# Designing a nanobody against phosphocarrier protein HPr

Target, phosphocarrier protein HPr from Fibrobacterota: MITKIFTVSNKLGIHARPAGMIVDITGQAKSDVSIVFEGSKANAKSILNVMMLAIPAGSEVKFEIDGDDEELVVQQLEKLFDDHFNEEPC

Starting nanobody, numbered sequentially along the chain: EVQLVESGGGLVQPGGSLTLSCAASGSDGIFELMAWYRQAPGKKRELVAGISSGGETVYMDSVKGRFTISRDNAKNSVYLQMNSLRAEDTAVYYCAAMLPTDVGLWYWGQGTLVTVSS

Predicted complex (target, then binder):
């Protein structure tokens, strides 16, 4: 299992478009993927679960990734967050 | 101006039931997402359940099978039926909602207290 913390650096936070980009990665993963924000933990393979976390810009979020492809999934998510979801940065 | 008003909180015995209601006003449209959060003393606020405008639902693991979220789009209202209540369900419960036209913006109610105690 890999645990990784990312910063949400796009101006609008985790709305439908970034949530969909996350699920495009996690939906192809063999690993179990959870996203944790404050007191809430959700299945990161479900766009509805991700959106319901109501994650604003500037937040730190934790991913827990457990499976055979966990290293690849972490790298893909890292690139996505580093690129600010191809949106205007904060 | 969007306002969310929760009601239905109170004192209930373990094993009991309670229904929370939240009425939303001040929007020109249907909320895409509506949810219930809760915050117990000394703990972080946590998602309890959520529902989309199309009726798709999510639940935190500890409430699955005990709580049911529902909504009435005509009334812009969301409900939480809480059954088999436990002491750990004691918290202030908050209604939250998101409009598709207000990207990234969640609206929050002031909360309603639920106390589960013998």
């Amino acid at each position: 299992m890999i645990t990784k913390i990312f910063t949400v650096s796009n101006k609008l936070g985790i709305h439908a478009r970034p949530a969909g980009m996350i699920v495009d990665i996690t939906g192809q993963a063999k690993s179990d993927v959870s996203i944790v924000f404050e007191g809430s933990k959700a299945n990161a393979k479900s766009i509805l679960n991700v959106m319901m976390l109501a994650i604003p810009a500037g937040s730190e979020v934790k991913f827990e990734i457990d499976g055979d492809d966990e290293e690849l999934v972490v790298q893909q998510l890292e690139k996505l967050f580093d690129d600010h979801f191809n949106e205007e940065p904060c | 101006e969007v306002q969310l008003v929760e009601s239905g909180g109170g004192l209930v015995q373990p094993g009991g039931s309670l229904t929370l209601s939240c009425a939303a006003s001040g929007s020109d449209g249907i909320f895409e997402l509506m949810a219930w959060y809760r915050q117990a003393p000394g703990k972080k606020r946590e998602l309890v359940a959520g529902i989309s405008s199309g009726g798709e639902t999510v639940y935190m693991d500890s409430v699955k099978g005990r709580f049911t979220i529902s909504r009435d789009n005509a009334k812009n209202s969301v409900y939480l039926q809480m059954n088999s209540l436990r002491a750990e369900d004691t918290a202030v419960y908050y209604c939250a909602a998101m409009l598709p036209t207000d990207v990234g913006l969640w609206y929050w109610g002031q909360g309603t207290l639920v106390t589960v105690s013998s």

All structures and binding outcomes here are computed predictions rather than measurements.

## Trial 1

Q: Consider giving the binder phenylalanine in place of Met34 and isoleucine in place of Trp106. Does this raise, lower, or preserve binding?

A: It lowers predicted binding sharply, so the starting design remains the current lead. Trp106 in CDR3 rests against target Met52 and Ala54, while Met34 in CDR1 only grazes target Met52. The variant has no reliable pose. Isoleucine may be too small to replace the broad indole ring, though either substitution could be responsible.

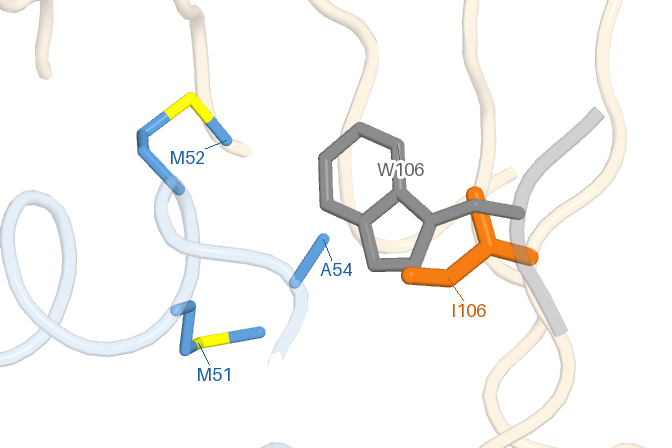
Isoleucine in place of binder Trp106 beside target Met51, Met52 and Ala54, with the old side chain gray, the new one orange and target residues blue. In every panel, a dashed line is a polar contact in that particular model; a bond that most other predictions lack is treated as absent in the text.

## Trial 2

Q: Does leucine in place of Ser52, with alanine in place of Val58, help or hurt?

A: It is predicted to hurt badly, and both CDR2 substitutions are dropped. Binder Val58 lies against target Leu48, Asn49 and Met52, and binder Ser52 skims the same patch. Alanine may leave this largely nonpolar surface uncovered, or leucine may crowd it, but the variant cannot be placed with confidence.

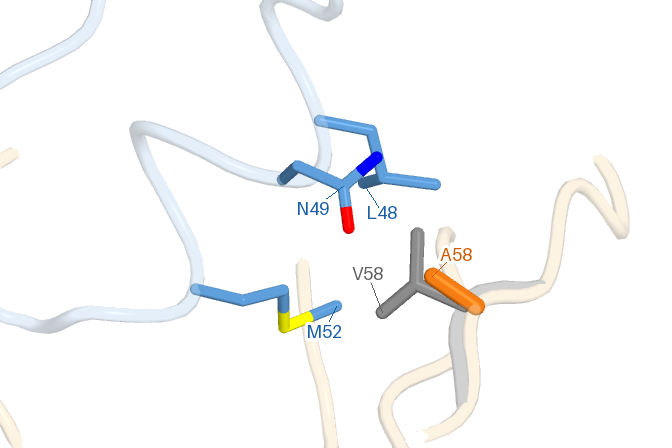
Alanine in place of binder Val58, overlaid on the earlier pose, near target Leu48, Asn49 and Met52.

## Trial 3

Q: Suppose the current lead acquires asparagine in place of Ser52, leucine in place of Thr101, threonine in place of Val103 and asparagine in place of Gly104. Which way would binding move?

A: Upward, the prediction says, and this becomes the current lead. In CDR3, Gly104 only brushes target Leu12 and His15, whereas Asn104 hydrogen-bonds to the backbone of target Leu12 and Ile55 and leans on His15. An amide suits exposed loop backbone because it both donates and accepts hydrogen bonds.

Elsewhere in the binder, Thr103 loses valine's contact with target His15, Asn52 remains marginal, and position 101 still has no steady partner. Asn104 is the likeliest contributor, although it is not tested alone.

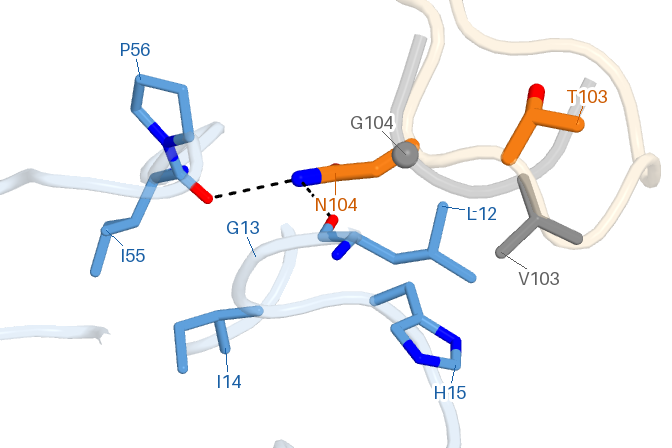
Asparagine in place of binder Gly104 and threonine in place of Val103, near target Leu12, His15 and Ile55.

## Trial 4

Q: In which direction do isoleucine in place of Leu33, isoleucine in place of Glu56, tryptophan in place of Thr103 and tyrosine in place of Trp106 push binding?

A: Steeply downward, as modelled, so none is kept. Three packing residues change together: binder Leu33 meets target Met51 and Met52, binder Glu56 meets target Leu48, and binder Trp106 meets target Met52 and Ala54. Thr103 has no steady contact. Even similar side chains may fit this surface poorly, but no dependable pose emerges to show which is at fault.

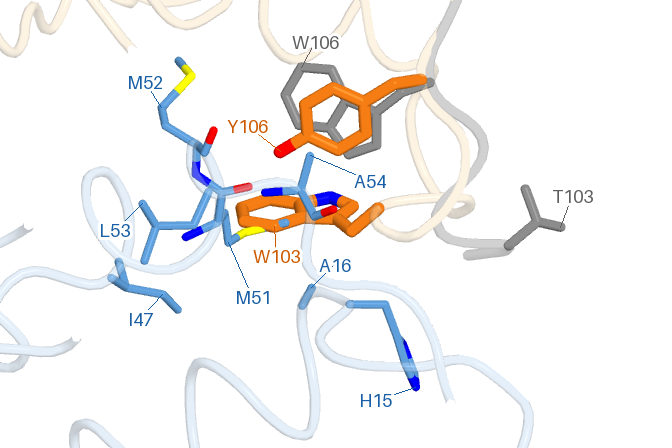
Tyrosine in place of binder Trp106 and tryptophan in place of Thr103, overlaid on the earlier pose, near target His15, Met52 and Ala54.

## Trial 5

Q: Consider serine in place of Leu33 and leucine in place of Asn52. Is binding raised, lowered, or preserved?

A: Predicted binding is greatly lowered, and the current lead stands. Small, polar serine probably cannot cover target Met51 and Met52 as Leu33 does from CDR1. Binder Asn52 only grazes target Leu48 and Met52, yet leucine there may also do harm. The variant's placement is uncertain.

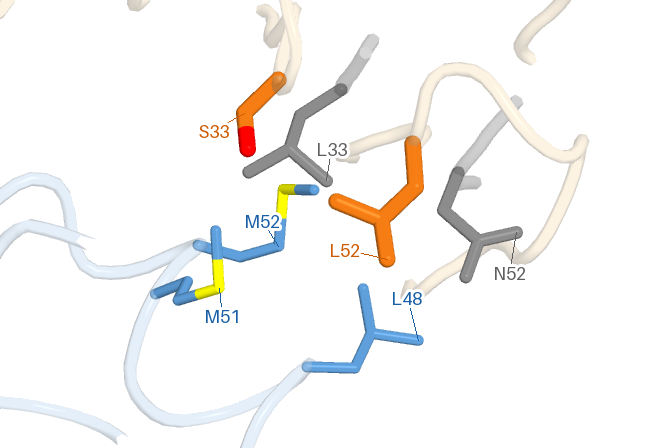
Serine in place of binder Leu33 and leucine in place of Asn52, near target Leu48, Met51 and Met52.

## Trial 6

Q: Does phenylalanine in place of Gly50, with tyrosine in place of Met98, help or hurt?

A: It hurts severely in the prediction, and the pair is discarded. Gly50 in CDR2 lightly touches target Met52, as Met98 in CDR3 does target Met51. Light contact need not mean spare room: aromatic rings here might obstruct the two target methionines, though there is no trustworthy pose to confirm it.

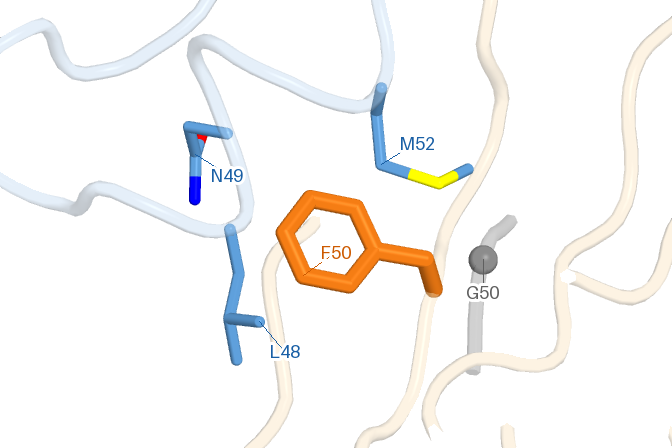
Phenylalanine in place of binder Gly50, near target Leu48, Asn49 and Met52.

## Trial 7

Q: If the current lead takes leucine in place of Met98 and aspartate in place of Leu105, where would binding go?

A: Upward, by prediction, and both CDR3 substitutions carry forward. Leu98 skims target Met51 just as methionine does, and position 105 has no steady contact before or after.

The contacts change at their neighbours. Binder Leu101 gains a backbone-to-backbone hydrogen bond with target Ala16, and binder Asp102 gains a backbone hydrogen bond to target His15, while Asn104 stops packing against that histidine. The pair may act indirectly, by changing how the loop settles.

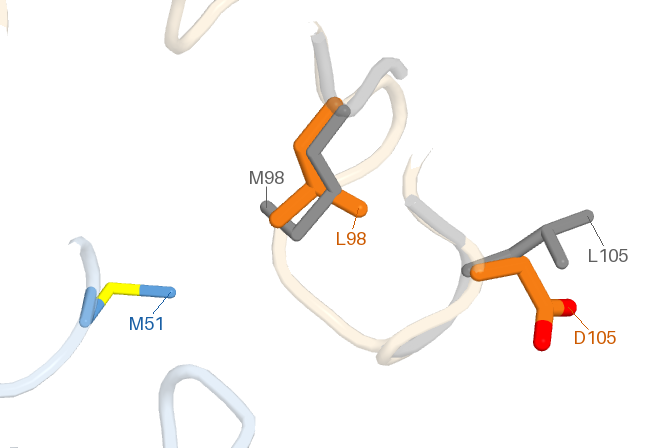
Leucine in place of binder Met98 and aspartate in place of Leu105, with target Met51.

## Trial 8

Q: Which way do alanine in place of Gly50, leucine in place of Val58, glycine in place of Leu101 and tyrosine in place of Thr103 push binding?

A: Far downward in the model, leaving the current lead unchanged. Binder Leu101 bonds to target Ala16 and packs against Met51; glycine would remove its side chain and could loosen the loop. Added bulk at binder positions 50 and 58 might crowd target Met52, while Thr103 only brushes target His15. With no reliable pose, the cause stays open.

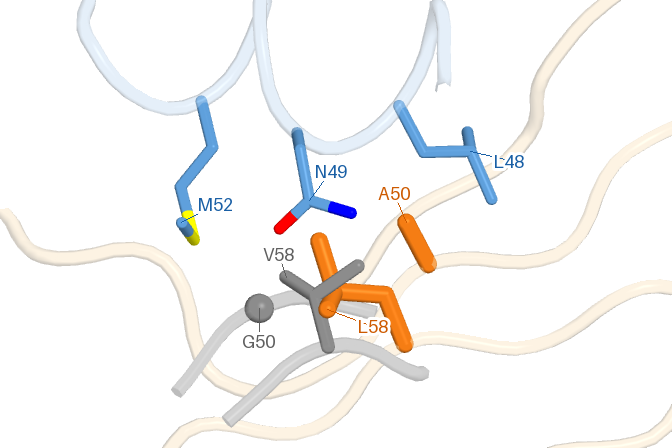
Leucine in place of binder Val58 and alanine in place of Gly50, near target Leu48, Asn49 and Met52.

## Trial 9

Q: Consider asparagine in place of Glu32 and aspartate in place of Pro100. Do they raise, lower, or preserve binding?

A: They raise predicted binding, and the variant becomes the current lead. Neither position 32 in CDR1 nor position 100 in CDR3 steadily touches the target, before or after, so contacts do not explain the gain. Replacing proline frees the backbone and might let CDR3 sit more comfortably, but that is conjecture.

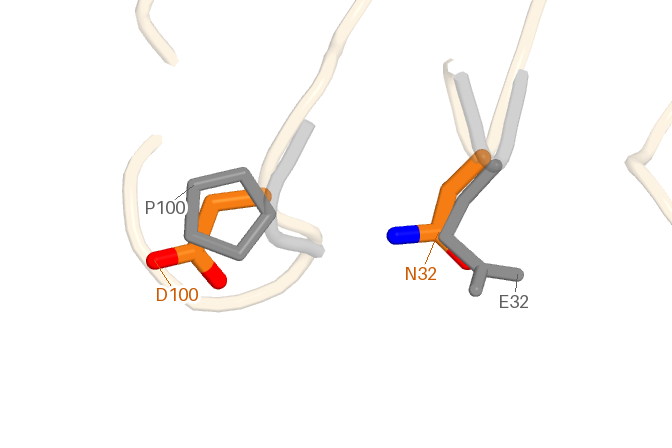
Asparagine in place of binder Glu32 and aspartate in place of Pro100, with no target residue close enough to draw.

## Trial 10

Q: Does threonine in place of Met34, with phenylalanine in place of Leu101, help or hurt?

A: It hurts computed binding, so neither is retained. Binder Phe101 keeps the backbone bond to target Ala16 and the contact with Met51, and adds packing against Ala16. Binder Thr34, like methionine, just grazes target Met52. These contacts do not account for the decline; a cost to the binder's own loop structure is one possibility.

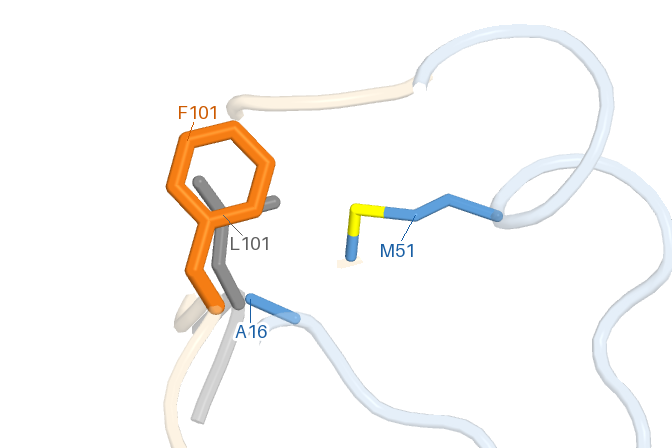
Phenylalanine in place of binder Leu101, near target Ala16 and Met51.

## Trial 11

Q: Imagine the current lead with tyrosine in place of Leu33, threonine in place of Gly50, leucine in place of Ile51 and serine in place of Asn104. How would binding move?

A: A long way down, the model suggests, and all four are set aside. The first three positions all border target Met52, where extra bulk may not fit. Serine may also be too short to bridge the backbones of target Leu12 and Ile55 as Asn104 does. No convincing pose is found to distinguish these explanations.

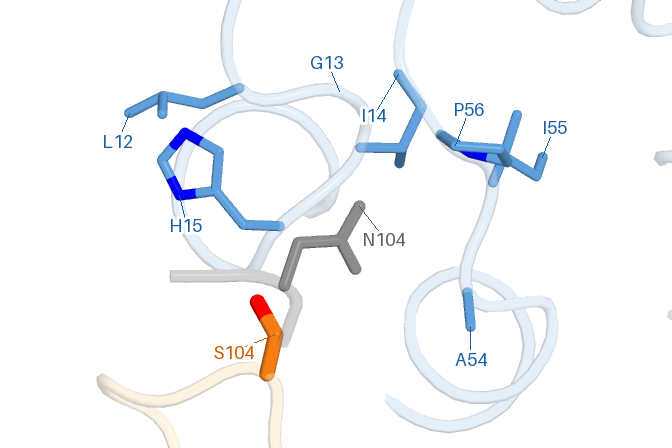
Serine in place of binder Asn104, near target Leu12, His15 and Ile55.

## Trial 12

Q: In which direction do serine in place of Asn52 and aspartate in place of Gly54 push binding?

A: Nowhere much; predicted binding stays put, as does the current lead. At binder position 52, serine and asparagine both skim target Leu48 and Met52. Position 54, also in CDR2, makes no steady contact either way. Restoring serine at no evident cost suggests that Asn52 contributes little to the gain in trial 3.

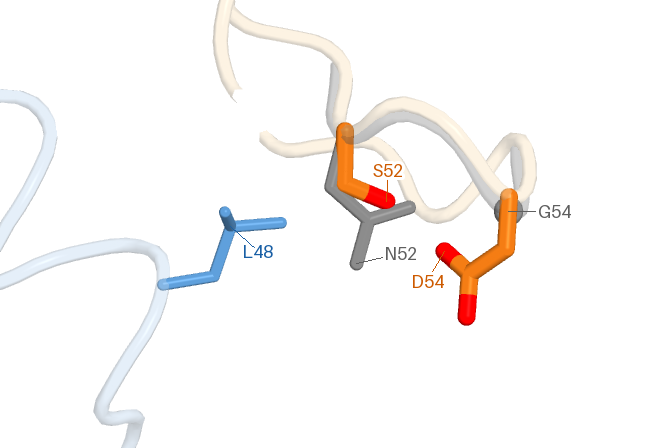
Serine in place of binder Asn52 and aspartate in place of Gly54, with target Leu48.

## Trial 13

Q: Consider lysine in place of Val58 and threonine in place of Asn104. Does binding rise, fall, or hold?

A: It is predicted to fall, and both are dropped. Binder Thr104 keeps the hydrogen bond to target Leu12 and packs against Gly13, Ile14 and His15, but loses the bond to Ile55. Bridging two target loops may matter more than extra packing on one. Binder Lys58 still meets target Leu48 and Asn49, though its charge beside a leucine could also be costly.

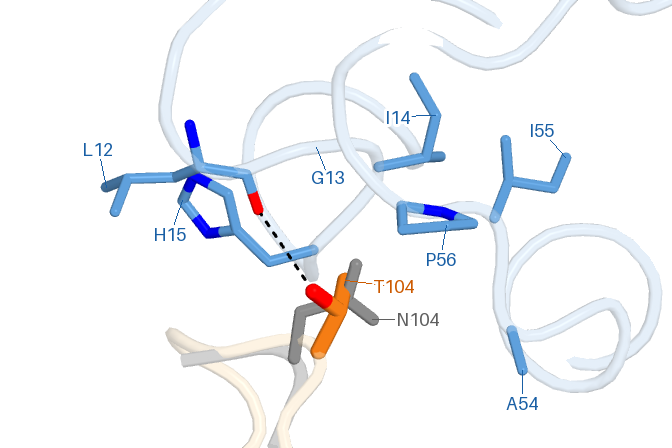
Threonine in place of binder Asn104, near target Leu12, Gly13, Ile14, His15 and Ile55.

## Trial 14

Q: Does threonine in place of Asp28, with serine in place of Gly54, help or hurt?

A: Neither; modelled binding is about the same, and the current lead stays. These CDR1 and CDR2 positions lack steady target contacts in both designs, which probably explains why they tolerate small polar replacements.

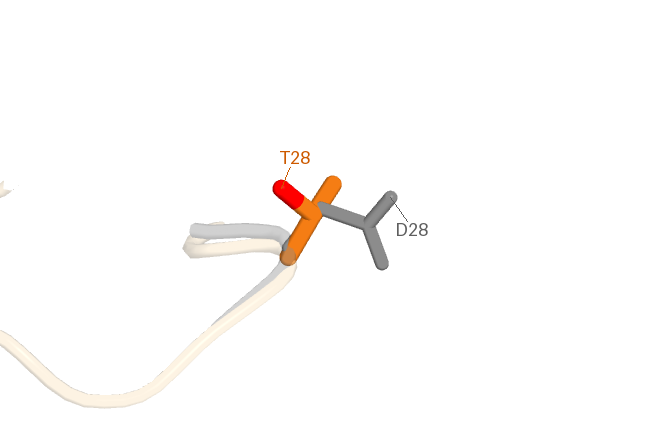
Threonine in place of binder Asp28, with no target residue near enough to show.

## Trial 15

Q: Suppose the current lead acquires tryptophan in place of Leu33 and phenylalanine in place of Gly50. Where would binding head?

A: Sharply downward, by prediction, so neither is adopted. Binder Leu33 already covers target Met51 and Met52, and binder Gly50 sits at the edge of Met52. Two large rings may overfill this region despite suiting its nonpolar character. The model cannot position this variant reliably.

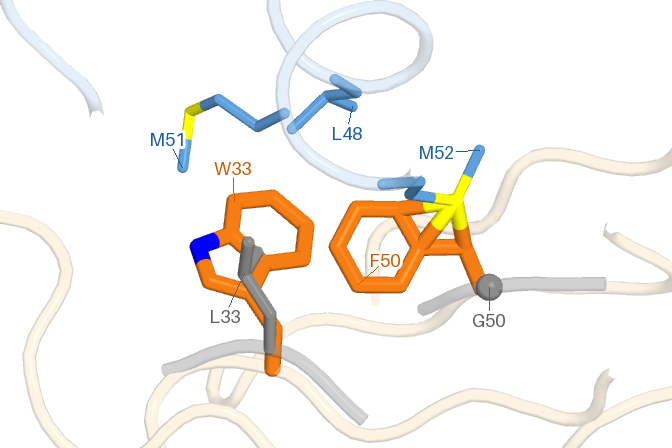
Tryptophan in place of binder Leu33 and phenylalanine in place of Gly50, near target Leu48, Met51 and Met52.

## Trial 16

Q: Which way do isoleucine in place of Asn52 and tyrosine in place of Val58 push binding?

A: Strongly downward, as computed, and the current lead holds. Binder Ile52 turns a glancing touch into packing against target Leu48. Binder Tyr58 keeps contact with target Asn49 and hydrogen-bonds to the backbone of Lys41, but gives up valine's packing against Leu48. The larger side chains may distort CDR2's fit, though the contacts alone do not explain so large a loss.

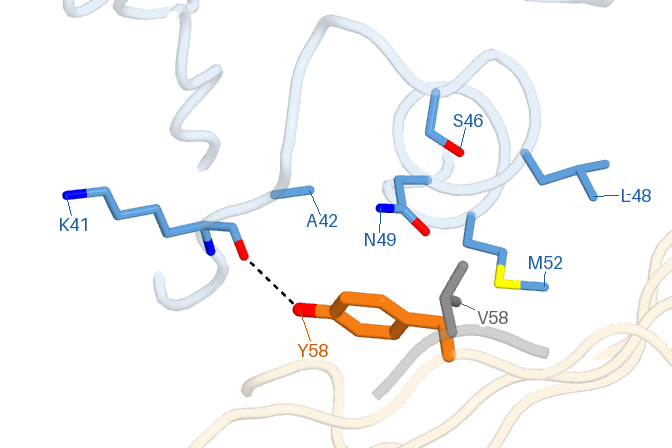
Tyrosine in place of binder Val58, near target Lys41, Leu48 and Asn49.

## Trial 17

Q: Consider glycine in place of Met34, leucine in place of Ile51, histidine in place of Asn52 and serine in place of Trp106. Do they raise, lower, or preserve binding?

A: They lower predicted binding drastically, and none is kept. The first three positions make only faint contact around target Met52, whereas binder Trp106 packs against target Met52 and Ala54. Losing its ring is a plausible cause, although glycine could also unsettle CDR1. The variant has no dependable pose.

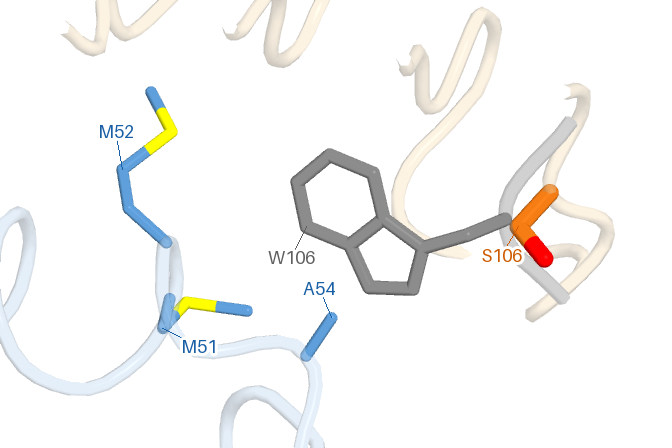
Serine in place of binder Trp106, overlaid on the earlier pose, near target Met51, Met52 and Ala54.

## What this target wants

The best design carries the substitutions of trials 3, 7 and 9 and is predicted to bind far better than the start, with a confidently modelled interface.

Its sequence: EVQLVESGGGLVQPGGSLTLSCAASGSDGIFNLMAWYRQAPGKKRELVAGINSGGETVYMDSVKGRFTISRDNAKNSVYLQMNSLRAEDTAVYYCAALLDLDTNDWYWGQGTLVTVSS

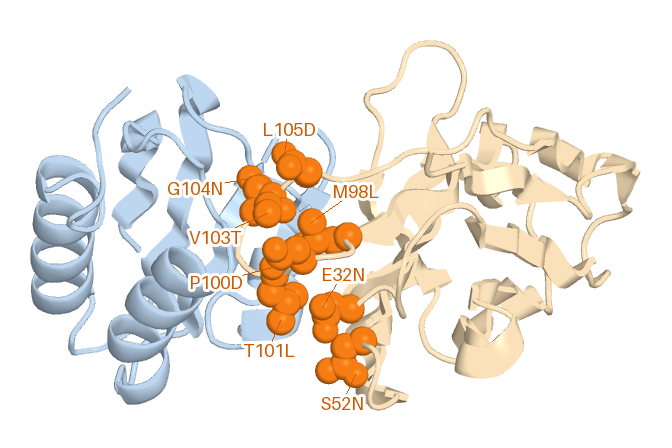
The final complex, with the target pale blue, the binder pale orange and side chains that differ from the start as orange spheres.

The predictions favor closely fitted nonpolar packing around the target's Leu48 to Ala54 stretch. Binder Leu33 covers target Met51 and Met52, the broad ring of Trp106 covers target Met52 and Ala54, and compact Val58 meets target Leu48 and Asn49, with Glu56 alongside on the same leucine.

They also favor hydrogen bonds from CDR3 to the target. The amide of binder Asn104 bridges the backbones of target Leu12 and Ile55, while binder Leu101 and Asp102 make backbone bonds with target Ala16 and His15. Residues with little direct contact may help by shaping this loop.

The unaltered framework completes the interface. Binder Tyr37 bonds to the backbone of target Met52 and Leu53, binder Lys44 and Glu46 rest against target Glu38 and Gly39, and binder Leu47 bonds to target Ser40 while packing against Met52.

The predictions argue against replacing binder Leu33, Val58 or Trp106, enlarging Gly50, or shortening Asn104. At binder position 52 they accept serine or asparagine, while variants with leucine, isoleucine or histidine fare poorly. Every trial combines substitutions, so these preferences are inferred from recurring patterns.